User: What surface of the target does this nanobody cover? The target is a CheW-like domain-containing protein from Pseudomonadota.

Target sequence: MARRTGLREFQLSLGERLRTATTAAALQSRLGFQVGADNWFVALHQVSEVIPVPQSVPVPLTASWFRGVANVRGNLYSIIDFSSFQGGDVTGAAMERRVILVSDRLIGGAGLLVTRMLGLRNPDQFEKLPLPADAAPWLGGVYAAAGGTRWLELDLPKLVRQSGFLEVGT

Starting nanobody: QLQLVESGGGLVQAGGSMRLSCAASGFPFNGGMGWHRQAPGKQRELVAKIIVVTTTYDDSVKGRFTISRDNTKNTVYLQMNSLKVEDTAVYYCAAKDNSPYPPKYYWGQGTQVTVSS

Here is the predicted structure of the unmutated complex.
Amino acid sequence: MARRTGLREFQLSLGERLRTATTAAALQSRLGFQVGADNWFVALHQVSEVIPVPQSVPVPLTASWFRGVANVRGNLYSIIDFSSFQGGDVTGAAMERRVILVSDRLIGGAGLLVTRMLGLRNPDQFEKLPLPADAAPWLGGVYAAAGGTRWLELDLPKLVRQSGFLEVGT
Amino acid sequence: QLQLVESGGGLVQAGGSMRLSCAASGFPFNGGMGWHRQAPGKQRELVAKIIVVTTTYDDSVKGRFTISRDNTKNTVYLQMNSLKVEDTAVYYCAAKDNSPYPPKYYWGQGTQVTVSS
């Protein structure tokens, strides 16, 4: 009986530690993706979901990087072409395209169209490089992976606060 | 209106170097910037562009030209090394603004680069 009581306390404590450790691991995890030929990552906890590109309705008189509005399981999302938003080319029609849904904690109803997903990344496997002064506000860092491949860190909170980012009303 | 002003062109001997500058003014601009050129009797063509930190070059200038950007000065540069006579052209600074639909391009007035043999 004493072991059973102590075991329940241990099991509850273990459950909390595992949940805390899982939360801490999620805060450490990065979600890799590609924009054109560039490798990017973003803090996993800033992303709610990654989905196939939904059908979107264009909105007249909006920015060229704004793809339109999509209904995702009853919720409306503004779909932003991240390459085009940065002044690059419109993201092509490849089947690998995905939309990264931004966490509602950061902004309501936003999705980023990207070229393809590259899976989860551990920031311990990257070496931070110098960040150019006054780089684009949403460029949080420049990193090197093994073999010298360059990776760019997306500062998603700063991206969604950019002037006009979701000013696509009617 | 975004305004682009080029400088740094002129006459240079083949094998020489030259640096072009393009200052942007009118409003803050985080979009893509680059250089195009137009030789006599030819269409204007992309030479180099920079988007955030990513550079793209026409094959004819790779390894010889370097584009860079100083966001504190809102200025883009083109370092041209190992110049050839066929690099002779008017060089135009360009900025691509994807905020309007369709996208809007801003162009400088151009600066002449003449490479003599």

Expert: Numbering sequentially along each chain, the binder's CDR2 lies across target Q86 to G88 and a nonpolar patch of P132, L139 and L152, bordered by D38 and R150. CDR3 meets target S64, S84 and D89, and the framework reaches D134. All structures and outcomes here are computed, not measured. Each candidate is built on the best design so far, the reference, and compared with it.

User: What happens with V52Y in CDR2 and S99V in CDR3?

Expert: Predicted affinity is about level, so the start remains the reference. The binder docks differently, however. Position 52 leaves target Q86 and L139 for Q34, A37 and R116, hydrogen bonding to the arginine. Binder S99 only skims target T62 to W65, whereas V99 rests on P132, L139 and L152 and pairs its backbone with that of A136.

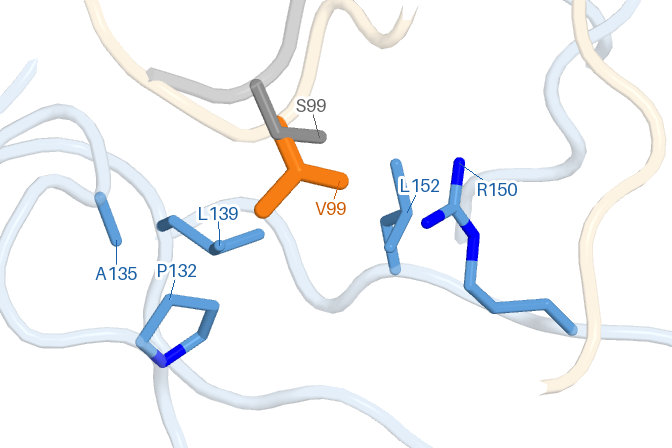
S99V near target P132, L139 and L152, with the old binder laid onto the new pose, the old side chain gray, the new one orange and target residues blue. Dashes in these pictures mark polar contacts in a single prediction; a bond that most other predictions lack is treated as absent in the text.

User: And G32R in CDR1 with S99F?

Expert: The calculation disfavors this candidate. Both positions gain contact, R32 against target G87 and F99 against W65 and G164. But binder K96 loses its salt bridge to target D89, and N98 and P100 lose their backbone pairing with target S64. Those losses probably outweigh the added packing and a new hydrogen bond from the N98 backbone to target W65.

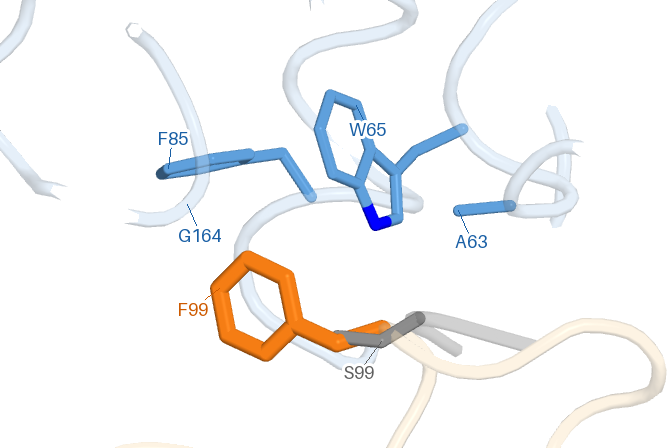
S99F beside target W65, F85 and G164.

User: What about V53Q and T54Q in CDR2?

Expert: Predicted affinity falls steeply, and no reliable binding arrangement emerges. In the reference, V53 sits on target P132, L139 and L152, while T54 hydrogen bonds to D38 and R150. A polar glutamine may suit the greasy patch poorly or overshoot the threonine's partners.

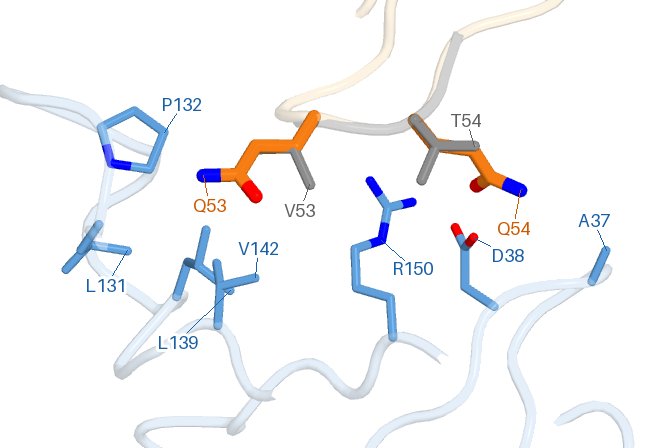
V53Q and T54Q laid onto the earlier pose, near target D38, L139 and R150.

User: How do N30W in CDR1, V52Y and P100T in CDR3 fare?

Expert: They are far inferior by the score, and the binder cannot be placed with confidence. In the reference, N30 grazes target Q86 and W138, V52 lies against Q86 and L139, and the P100 backbone bonds to S64. Two new aromatic rings may be hard to accommodate, but no single mutation can be blamed.

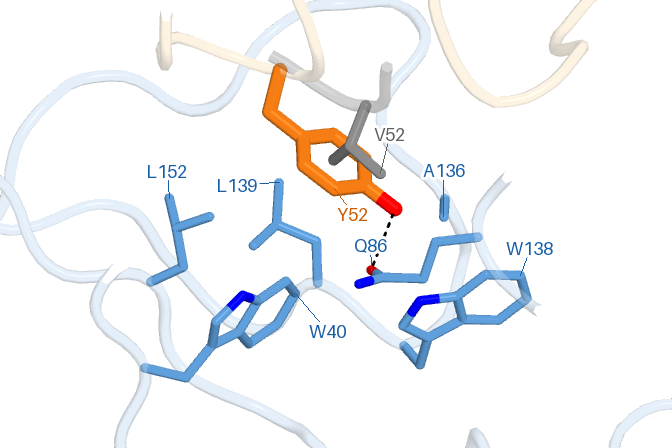
V52Y with target Q86, W138 and L139.

User: What do I51L in CDR2 and N98H in CDR3 do?

Expert: The calculation strongly disfavors them and leaves the docking uncertain. Binder I51 normally covers target Q86 to G88, while N98 hydrogen bonds to S64, S84 and G88. Asparagine's compact amide both donates and accepts hydrogen bonds, and a histidine ring may not reproduce its geometry. Leucine's different branching could also contribute.

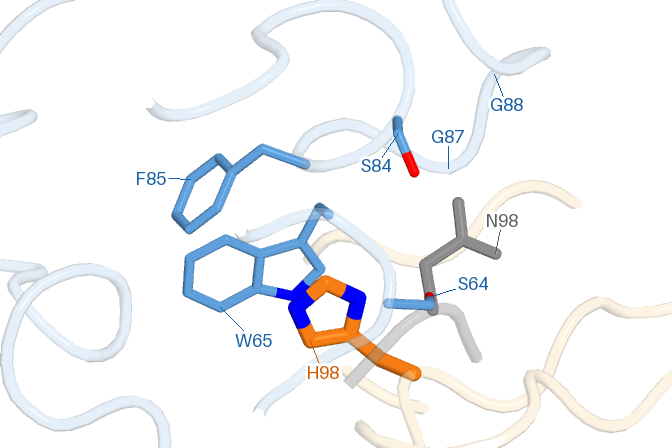
N98H among target S64, W65, S84 and G88.

User: And N98R with P103Q, both in CDR3?

Expert: Predicted affinity falls, with no dependable model of the complex. Arginine is probably too long for the bonds that N98 makes to target S84 and G88. Binder P103 leans on target S64 in the reference, and replacing its rigid ring may also loosen the loop.

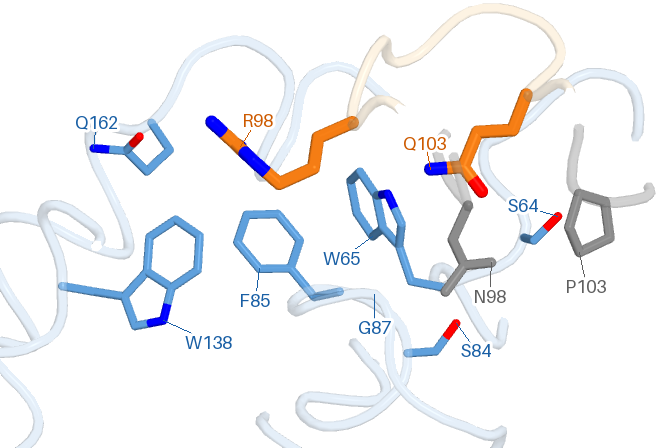
N98R and P103Q laid onto the earlier pose, near target S64, W65 and S84.

User: What comes of N30V, N98Y and P100S?

Expert: This candidate is far inferior by the score, and its placement is unresolved. Binder N30 has little contact to lose, and P100 bonds to target S64 through its backbone. That makes the bulky tyrosine, replacing the amide beside target S84, a plausible cause, though it is not isolated.

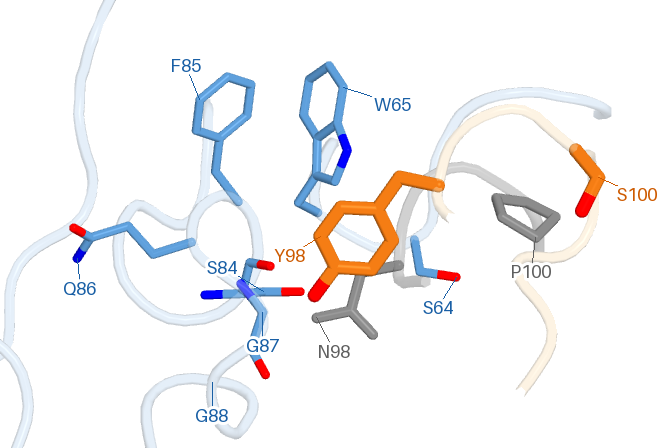
N98Y and P100S laid onto the earlier pose, beside target S64, S84 and G88.

User: What about two lysines, V53K and S99K?

Expert: Predicted affinity falls sharply, and no clear docking is found. In the reference arrangement, K53 would bring a positive charge to target L139 and L152, close to the positive R150, which seems costly. The effect of K99, where serine brushes target T62 to W65, cannot be separated out.

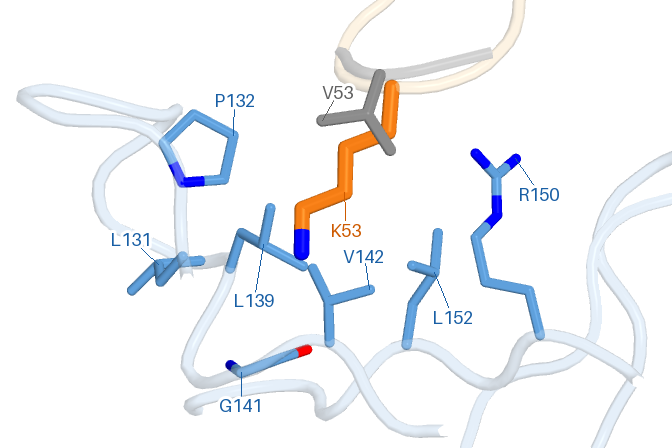
V53K laid onto the earlier pose, near target L139, R150 and L152.

User: And V53L with T54W?

Expert: The pair is heavily disfavored by the calculation, again without a trustworthy structure. Leucine keeps position 53 nonpolar but changes its shape. Tryptophan adds much bulk and removes the hydroxyl suited to target D38 and R150, so crowding and lost hydrogen bonds are both possible reasons.

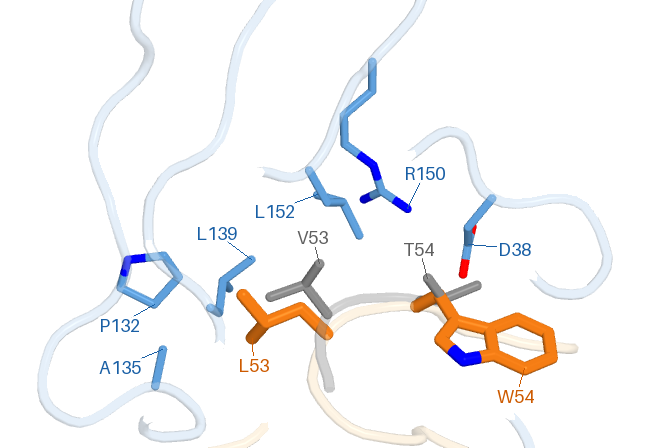
V53L and T54W laid onto the earlier pose, with target D38, L139 and R150.

User: How about P100G and Y101Q in CDR3?

Expert: Predicted affinity rises, and both mutations enter the reference. G100 keeps the backbone hydrogen bonds to target S64, while Q101 only brushes T62 and S64, giving up the tyrosine's packing on S64. Binder N98 shifts its packing from target S84 to W65, and S99 also settles against W65. A more flexible loop may allow this fit, though neither mutation can take the credit alone.

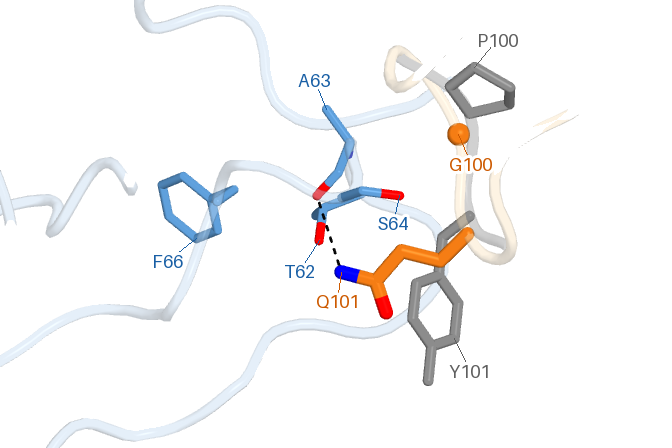
P100G and Y101Q beside target T62, A63 and S64.

User: What do T54V and G100Y do to that reference?

Expert: The candidate is inferior by the score. Valine resembles threonine in shape and still touches target D38, but without a hydroxyl it loses the hydrogen bonds to D38 and R150. Y100 gives up the backbone bonds to target S64. Gains elsewhere, including V52 against target A136 and V53 against P132, apparently do not compensate.

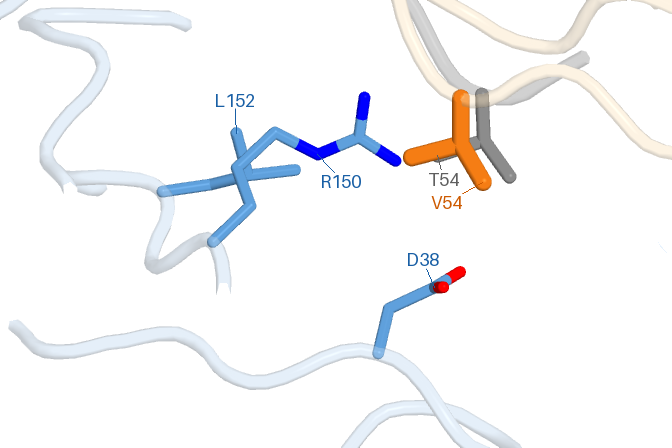
T54V with target D38, R150 and L152.

User: What about N30L, V53I and Q101S?

Expert: The calculation disfavors them by a wide margin. L30 now rests on target W138, I53 adds V142 and R150 to the valine's L139 and L152, and S101 stays as loosely engaged as the glutamine. These contacts do not explain the drop.

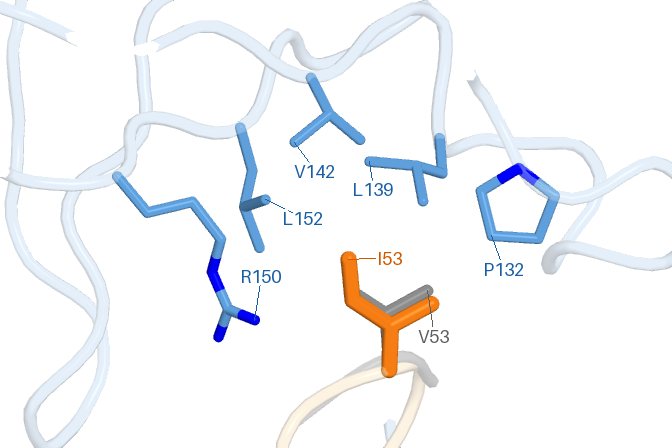
V53I among target L139, V142, R150 and L152.

User: And G31K in CDR1 with V52W?

Expert: This candidate is superior by the score and becomes the reference. W52 hydrogen bonds to the backbone of target Q86 and spreads over Q86, A135, A136 and W138, leaving the valine's contact with L139. K31 just reaches target G87, where glycine has no steady contact. Binder K49 gains a salt bridge to target D89, and binder D70 no longer sits near the like-charged target D134. Broader packing and better electrostatics may together outweigh the lost hydrogen bonds from T54 to target R150 and from the N71 backbone to D134.

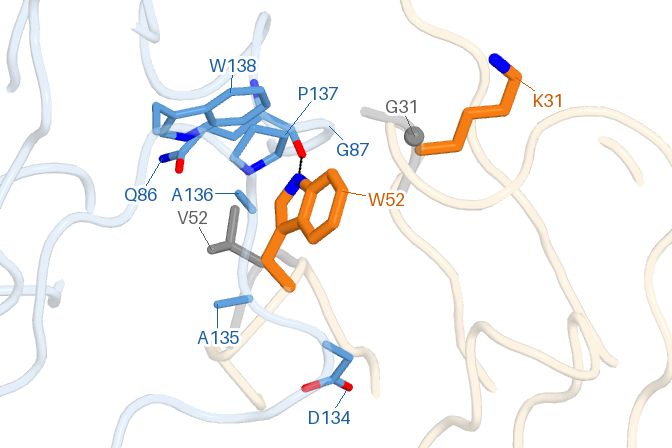
V52W and G31K near target Q86, G87, A136 and W138.

User: What happens with G32D, S99Y and G100N?

Expert: Predicted affinity falls a long way, and the binder has no convincing placement. In the reference, G32 lies near target G87, S99 skims T62 to W65, and G100 pairs with the S64 backbone. Larger side chains may crowd these spots, or the loops may need glycine's freedom.

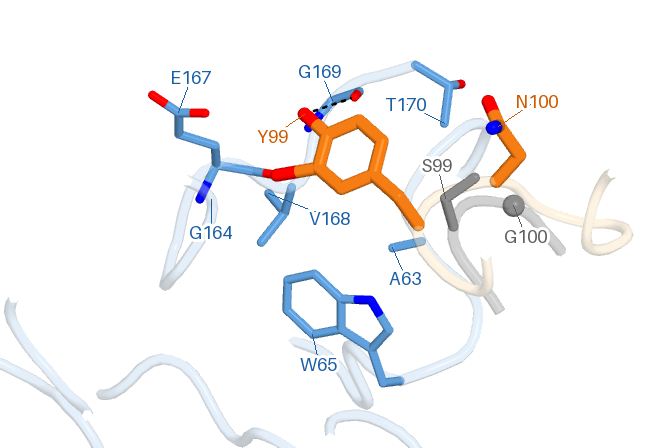
S99Y and G100N with target A63, W65 and G164.

User: How do N30I and Q101Y compare?

Expert: The score is essentially unchanged, so the reference stays. I30 loses the asparagine's faint contact with target Q86. In this reference, Q101 hydrogen bonds to the backbone of target A63 and F66, whereas Y101 only lies against S64. New packing of K31, W52 and S99 on target G87, P137 and W65, respectively, may offset that loss.

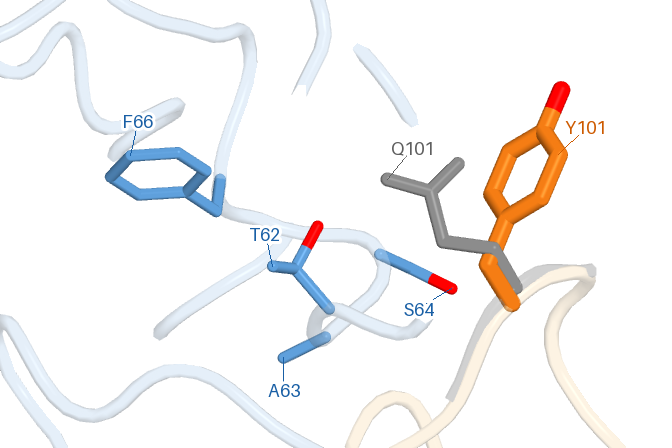
Q101Y beside target A63, S64 and F66.

User: What about V53I with N98I?

Expert: It is far inferior by the score. I98 keeps the backbone bonds to target S64 and touches W65, F85 and G87, but loses the hydrogen bonds to S84 and G88. I53 keeps target P132 and L139 and gains D134, while losing A135, L152 and the backbone bond to R150. The missing amide is a likely cause, consistent with the other N98 replacements, though position 53 may contribute.

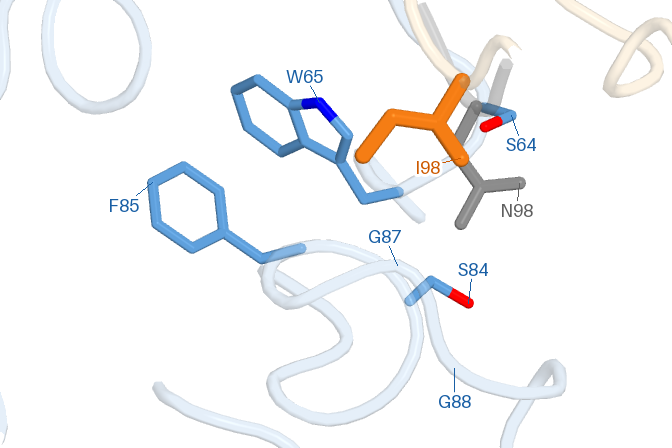
N98I among target S64, W65, S84 and G88.

User: And F29H in CDR1 with W52V and V53I?

Expert: The calculation favors this candidate, making it the reference. F29 has no steady contact, but H29 hydrogen bonds to the backbone of target D134 and lies along A135 to W138. The restored V52 rests on target Q86, W138 and L139, and I53 moves off P132 and A135 to cover L139, V142, R150 and L152. Binder N30 and N71 gain bonds to the target backbone at G87 and A133, and T54 regains R150, while N98 loses a bond to S64. Histidine may take over surface that the tryptophan vacates. Since V53I also appears in disfavored candidates, its value may depend on its neighbors.

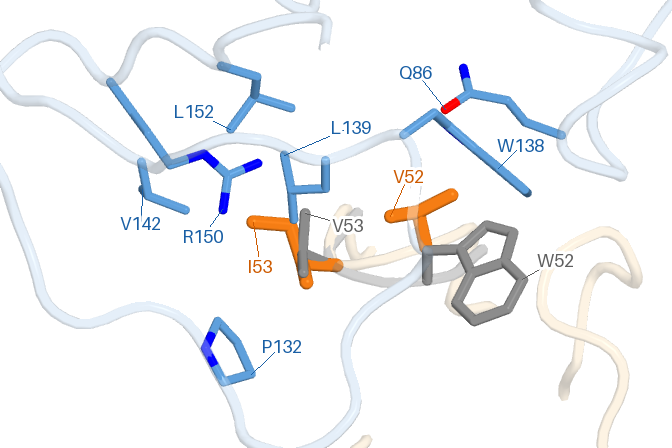
V53I and W52V with target Q86, W138, L139, V142 and L152.

User: Which design is best overall?

Expert: That candidate is, with a confidently modelled interface and a predicted affinity far above that of the start. It carries F29H, G31K, V53I, P100G and Y101Q.

Final sequence: QLQLVESGGGLVQAGGSMRLSCAASGFPHNKGMGWHRQAPGKQRELVAKIIVITTTYDDSVKGRFTISRDNTKNTVYLQMNSLKVEDTAVYYCAAKDNSGQPPKYYWGQGTQVTVSS

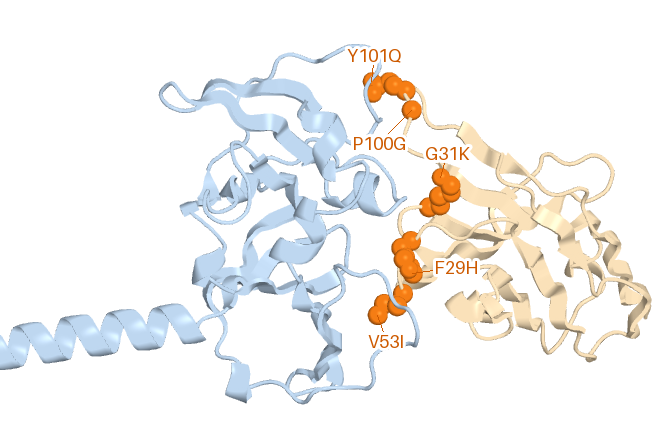
The whole final complex, with the target pale blue, the binder pale orange and side chains that differ from the start as orange spheres.

User: What does this target want from a binder?

Expert: The mutations come in groups, so preferences at single positions are inferences. In CDR2, the predictions favor nonpolar side chains: I51 over target Q86 to G88, valine or tryptophan at 52 near Q86 and W138, and valine or isoleucine at 53 on L139 and L152. Beside these, they favor the small hydroxyl-bearing T54 for target D38 and R150.

In CDR3, they favor the amide of N98 for target S84 and G88, a small residue at 99 beside W65, and a backbone at 100 that pairs with S64, as glycine's does. Binder K49 and K96 complement target D89, and H29 and N71 engage the exposed backbone around target D134.

The predictions argue against replacing N98, putting polar or charged residues at 53, removing the hydroxyl at 54, placing a charge at 32, and adding bulk to CDR3 at the cost of its backbone bonds.